# Fitting a minibinder around a tryptophan

A tryptophan sits on a helix of the 3'-5' exoribonuclease Rv2179c-like domain-containing protein from Oceanospirillales, offering its broad indole ring to a partner. Here an 85-residue minibinder meets that ring and the surrounding surface with its second and fourth helices. All structures and changes in binding described here are computed, not measured.

The target sequence: MKTTPNEIMLDLETLDNKPTSAIIAIGAAAFNYDSDEMDTFYVNVHKWTSIAAGCTVDQGTLDWWARQGEAARTVLDAEDAIPLKEALKLFSDWVVKIRKSAHGMNVGIWGNDNTFDLTIMEHAFRVCNLPCPWNFWESRSVRTLVNVGMRLGVNPKKDIPREGVHHNAVDDSIHQVKYCKAIMVHIKWISSDLI

The starting binder: RSRFSDLDDATSPREFIDLAGDAFEDFFRSRRGDDADADDELDELREAALRRLRRVGGDPQAERRIAALYAFARYYLQLQRQQQQ

The tryptophan is target W48. Binder F24, E25 and F28 approach it from helix 2, and L69, F72, A73 and Y76 from helix 4. Each mutant is made from, and compared with, the current lead, which at first is the starting binder.

## 1. What does L69M/F72W do?

L69M/F72W is predicted to weaken binding greatly. In the current lead, both helix 4 residues lie against target W48 and I51, and binder F72 also reaches target V57 and L62. The mutant cannot be placed reliably, so its contacts are unknown. Both replacements are hydrophobic, which suggests a problem of shape.

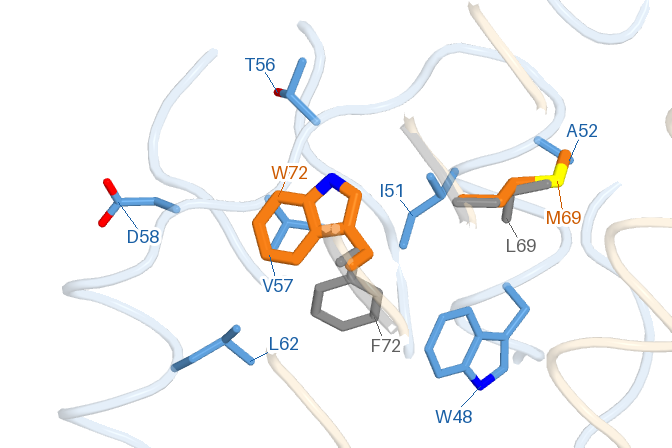
L69M/F72W laid onto the earlier pose near target W48, I51, V57 and L62, with old side chains gray, new ones orange and target residues blue. Each close-up shows one of several predicted models, with close polar atoms joined by dashes; a bond that most other predictions lack is treated as absent in the text.

## 2. How does Y76R/L79A fare?

Y76R/L79A is expected to reduce affinity sharply. Binder Y76 rests against target K47 and W48 and hydrogen-bonds to target D77, while binder L79 covers target L62 and A66. Arginine could in principle pair with the aspartate, but no dependable binding mode emerges. Losing both an aromatic ring and a leucine's bulk may cost too much.

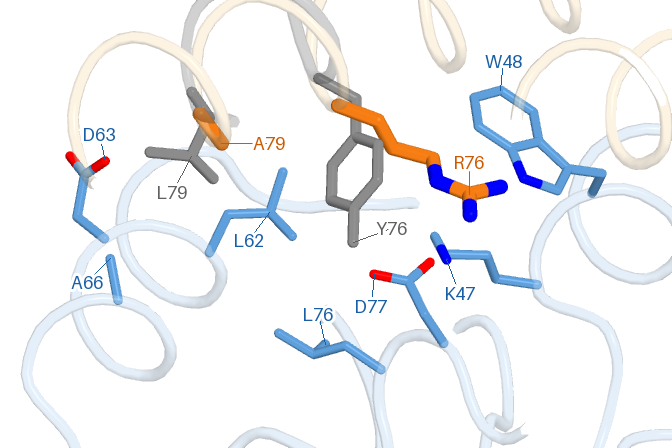
Y76R/L79A laid onto the earlier pose, with target K47, W48, L62, A66 and D77.

## 3. What happens with L69Q/A73Y?

L69Q/A73Y is predicted to be strongly deleterious. Binder L69 and A73 meet target W48 from successive turns of helix 4. The mutant's placement is uncertain, but glutamine would put a polar amide in a greasy spot, and tyrosine may not fit where a methyl group sits.

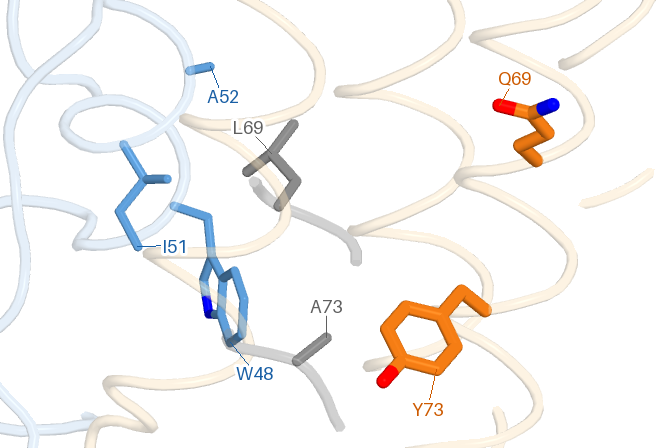
L69Q/A73Y laid onto the earlier pose beside target W48, I51 and A52.

## 4. Does A68I/Q80D make a difference?

A68I/Q80D is predicted to destabilize the complex. Both positions lie at the margin of the helix 4 interface, where binder A68 grazes target I51 and binder Q80 grazes target D77. Such light contacts do not explain the loss, and the mutant has no trustworthy pose to inspect.

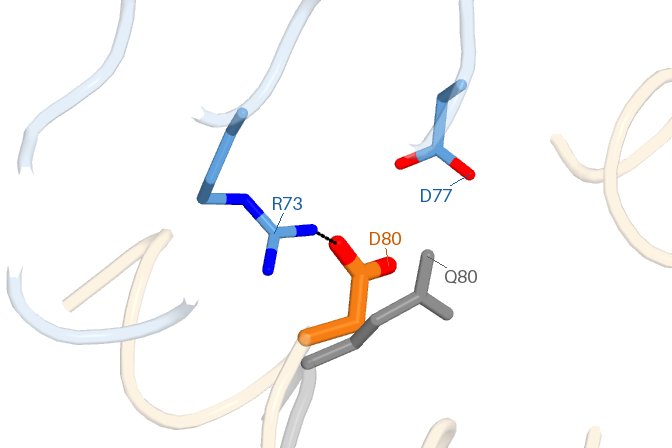
Q80D with target R73 and D77.

## 5. What comes of Y75G/Y76H?

Y75G/Y76H is predicted to weaken binding severely, leaving the binder's position unresolved. In the current lead, Y75 lies along target Q59 and L62 and hydrogen-bonds to target D63. Glycine removes that side chain and tends to loosen helices. Next door, histidine may be too short to copy the tyrosine's bond to target D77.

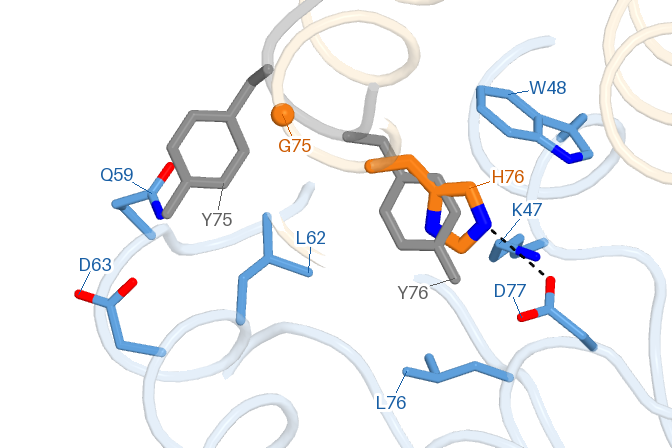
Y75G/Y76H among target K47, W48, Q59, L62, D63 and D77.

## 6. How does L79K/Q83N compare?

L79K/Q83N is expected to reduce affinity. Near the end of helix 4, binder L79 and Q83 both touch target A66, and the glutamine hydrogen-bonds to its backbone. The new contacts cannot be read with confidence. Lysine plausibly suits this nonpolar patch poorly, and asparagine has less reach than glutamine.

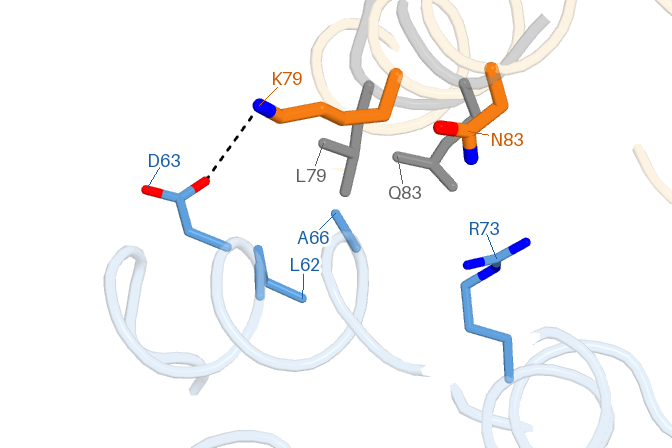
L79K/Q83N near target L62, D63, A66 and R73.

## 7. What is the effect of F72K/Y75Q?

F72K/Y75Q is predicted to destabilize the complex greatly. The original binder rings share target L62, and F72 also nestles against target W48, I51 and V57. No reliable arrangement is found for the mutant. Burying charged or polar groups on this hydrophobic surface would probably strip away their water with little in return.

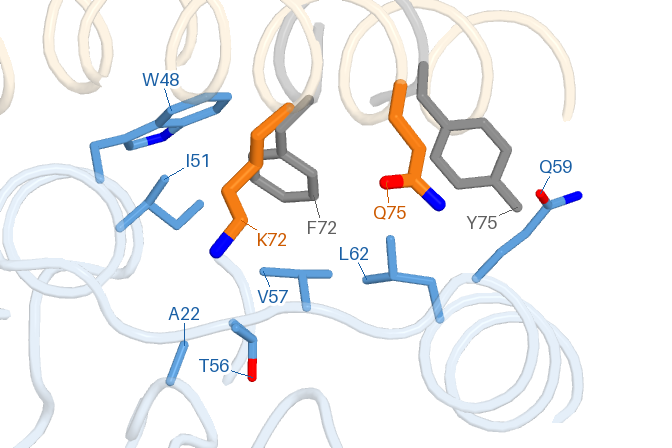
F72K/Y75Q laid onto the earlier pose, with target W48, I51, V57, Q59 and L62.

## 8. What about E25N/F28N?

E25N/F28N, on helix 2, is predicted to be deleterious. Binder E25 touches target H46 and hydrogen-bonds to target W48, while binder F28 leans on the same indole. How the mutant docks is unclear, though short, polar asparagines would be expected to cover less of the ring.

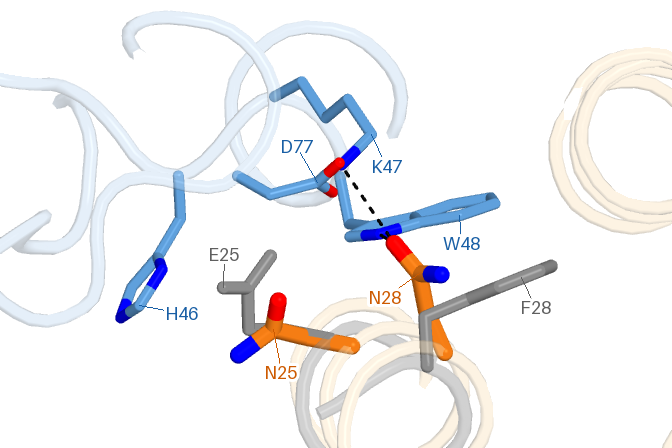
E25N/F28N beside target H46, K47, W48 and D77.

## 9. What does E25S/A68Q change?

E25S/A68Q is predicted to weaken binding. Binder S25 still touches target W48, but its hydrogen bond goes to target H46 instead. Binder Q68 finds no lasting partner, where alanine brushes target I51. Elsewhere, binder R29 and R65 lose hydrogen bonds to the backbone of target A78 and A53, respectively, so the cost may be spread across the interface.

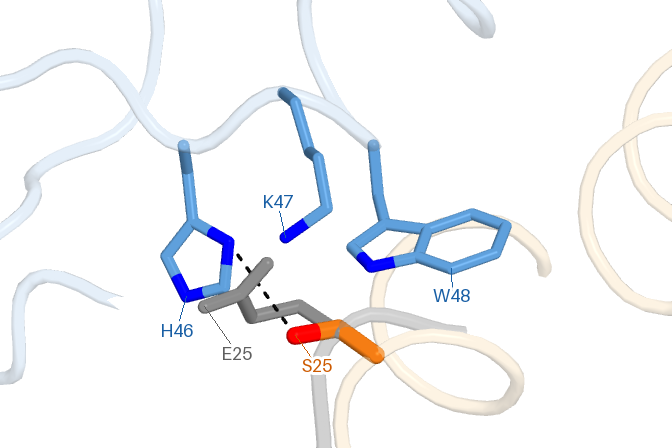
E25S with target H46, K47 and W48.

## 10. Does I17V/Q80E matter?

I17V/Q80E is predicted to be roughly neutral. On binder helix 2, valine keeps isoleucine's contact with target A52. Binder E80 gives up the glutamine's faint touch on target D77, and binder R65 loses its bond to the backbone of target A52, apparently at little net cost. The starting binder remains the current lead.

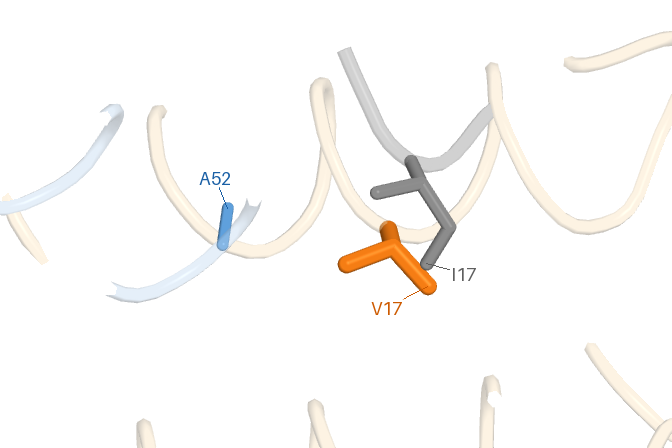
I17V next to target A52.

## 11. How does F28L/F72L turn out?

F28L/F72L is expected to reduce affinity substantially. Both binder phenylalanines contact target W48, one from each interface helix, and without them the binder has no well-defined placement. Leucine keeps the hydrophobic character, so the size and flat face of a ring may matter at one or both positions.

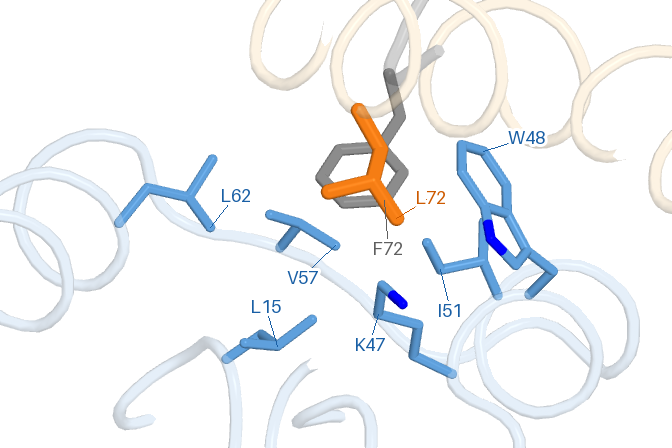
F72L among target L15, K47, W48, I51, V57 and L62.

## 12. What follows from F72V/Y76Q?

F72V/Y76Q is predicted to destabilize the complex. In the current lead, these rings sit a turn apart and together cover target K47 and W48. The mutant's pose is too uncertain to interpret, but valine would fill less space, and glutamine offers hydrogen bonding without an aromatic surface.

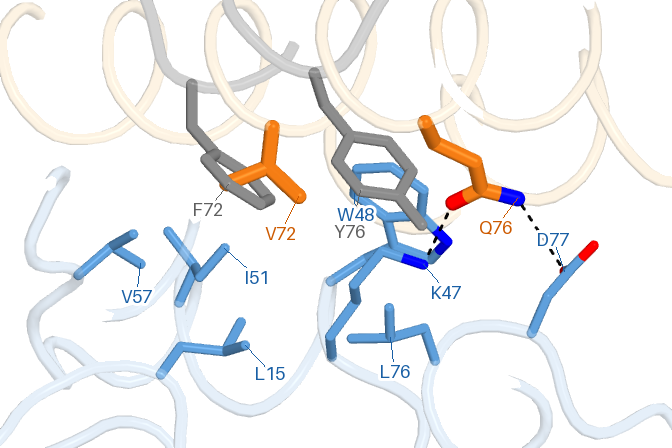
F72V/Y76Q with target K47, W48, I51, V57 and D77.

## 13. What does G21M/Y75F do?

G21M/Y75F is predicted to strengthen binding greatly, and this mutant becomes the current lead. On helix 2, binder G21 only skims target W48, T49 and A52, whereas methionine settles against them. Binder F75, lacking tyrosine's hydroxyl, gives up the hydrogen bond to target D63 and the contact with target Q59. It now sits among target L62, W65, A66 and L76, a nonpolar setting that suits a plain phenyl ring.

The whole binder shifts. Its F72 gains target L15 and L76, and its E25 gains a hydrogen bond to target H46, while the bonds to the backbone of target A78 and A53 are lost. Better hydrophobic burial probably outweighs those losses, though neither substitution can be credited alone.

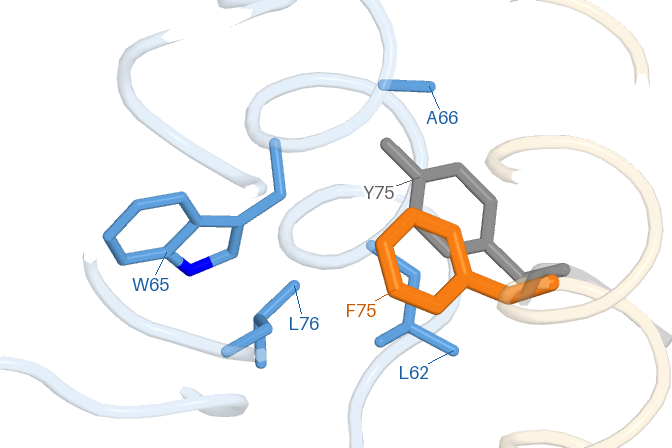
Y75F, with the old binder laid onto the new pose, among target L62, W65, A66 and L76.

## 14. How does A68N/Y76Q fare?

A68N/Y76Q is predicted to be highly deleterious. Binder N68 meets target V57 more firmly than alanine does, but binder Q76 hardly reaches target K47 and D77, and the tyrosine's hydrogen bond is gone. Binder F72, L79 and Q83 also lose touch with target L76, A72 and R73, respectively. One reading is that the tyrosine helps seat this stretch of helix 4.

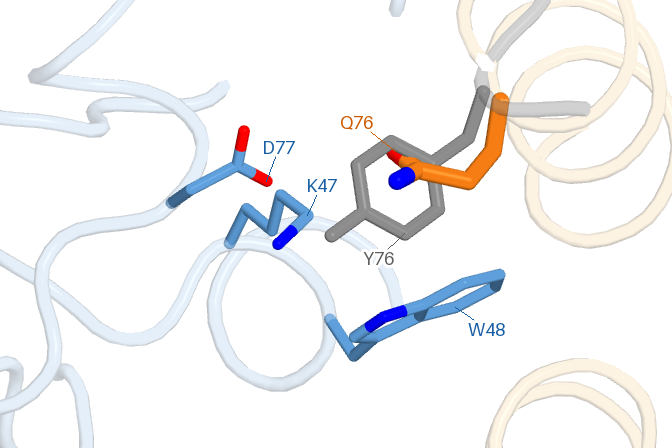
Y76Q beside target K47, W48 and D77.

## 15. What happens with E25D/L69F?

E25D/L69F is expected to enhance affinity, and both substitutions are carried forward. Binder D25 keeps the negative charge and the contact with target W48, and its hydrogen bond moves from target H46 to that tryptophan. Binder F69 retains leucine's contacts with target W48 and I51 and adds target A52. The broader ring may fill this space better, although the shorter acid could also contribute.

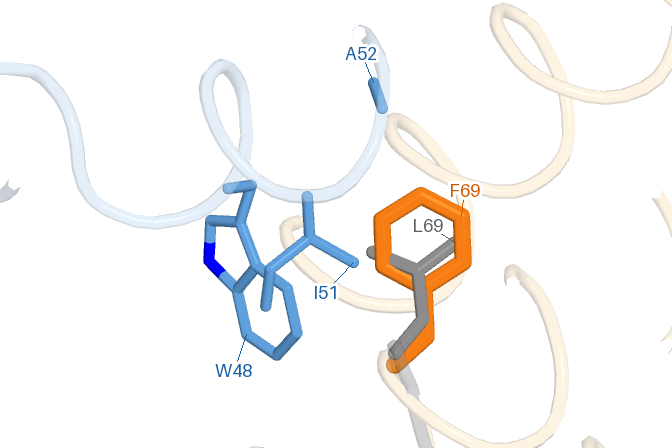
L69F with target W48, I51 and A52.

## 16. Does F16L/D40A make a difference?

F16L/D40A is predicted to be beneficial, making this mutant the current lead. Binder position 16 is on helix 2 and position 40 on helix 3, and neither has a persistent contact with the target before or after. The contacts therefore do not explain the gain.

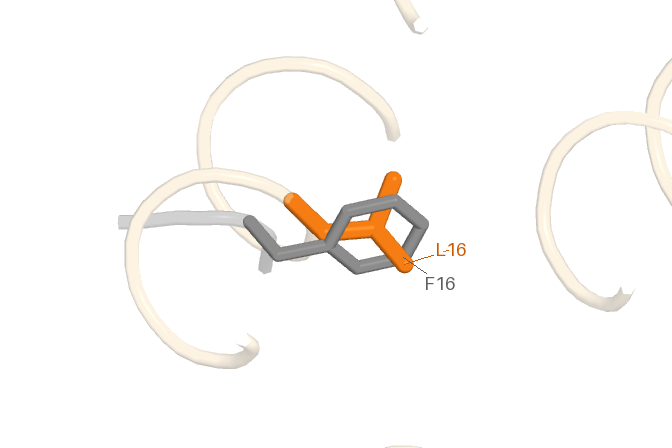
F16L, with no target residue close enough to be drawn.

## 17. What is the effect of Y76E/L79Q?

Y76E/L79Q is predicted to weaken binding. Binder E76 places a negative charge near target D77, where tyrosine makes a hydrogen bond, so repulsion is a likely contributor. Binder Q79 touches target A66 in place of leucine's contacts with target A72 and R73. Neither substitution is kept.

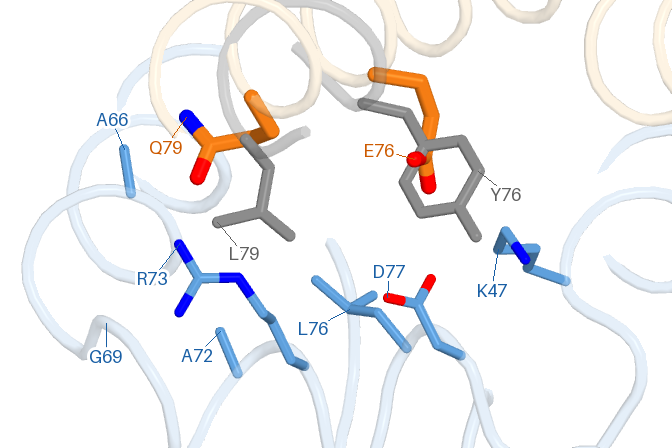
Y76E/L79Q near target K47, A66, A72, R73 and D77.

## What does this target want from a binder?

The best design overall is mutant 16, which carries F16L/G21M/E25D/D40A/L69F/Y75F and is predicted to bind far more strongly than the starting binder.

Its sequence: RSRFSDLDDATSPRELIDLAMDAFDDFFRSRRGDDADADAELDELREAALRRLRRVGGDPQAERRIAAFYAFARFYLQLQRQQQQ

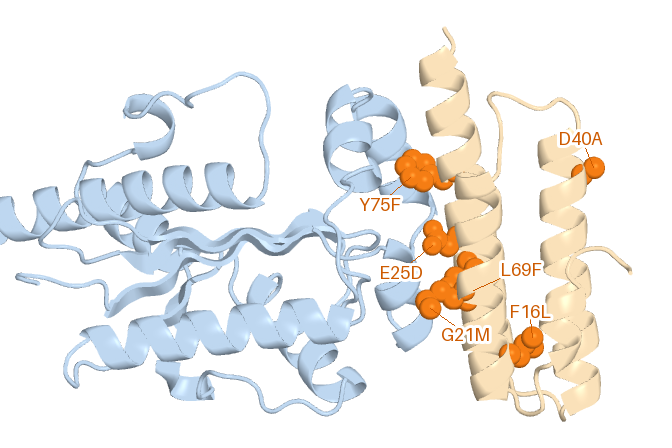
The whole final complex, with the target pale blue, the binder pale orange and side chains that differ from the start as orange spheres.

Because substitutions come in pairs, lessons about single positions are inferences. Above all, the predictions favor a hydrophobic collar around target W48, formed by binder M21, F24, F28, F69, F72 and the small A73, with binder D25 supplying a hydrogen bond.

Along helix 4, they favor phenylalanine at binder position 75 for the patch around target L62, W65 and L76, and tyrosine at binder position 76 to lie against target K47 and bond to target D77. At the edges, the favored binder keeps a small A68, a nonpolar L79, and isoleucine or valine at position 17.

The predictions disfavor mutants that put polar or charged side chains at binder positions 28, 69, 72 or 79, remove the ring at 75, or bring an acid at 76 close to target D77. Every mutant that replaces binder F72 or Y76 is predicted to bind more weakly, even when the replacement is hydrophobic or aromatic, so those rings are the first to preserve.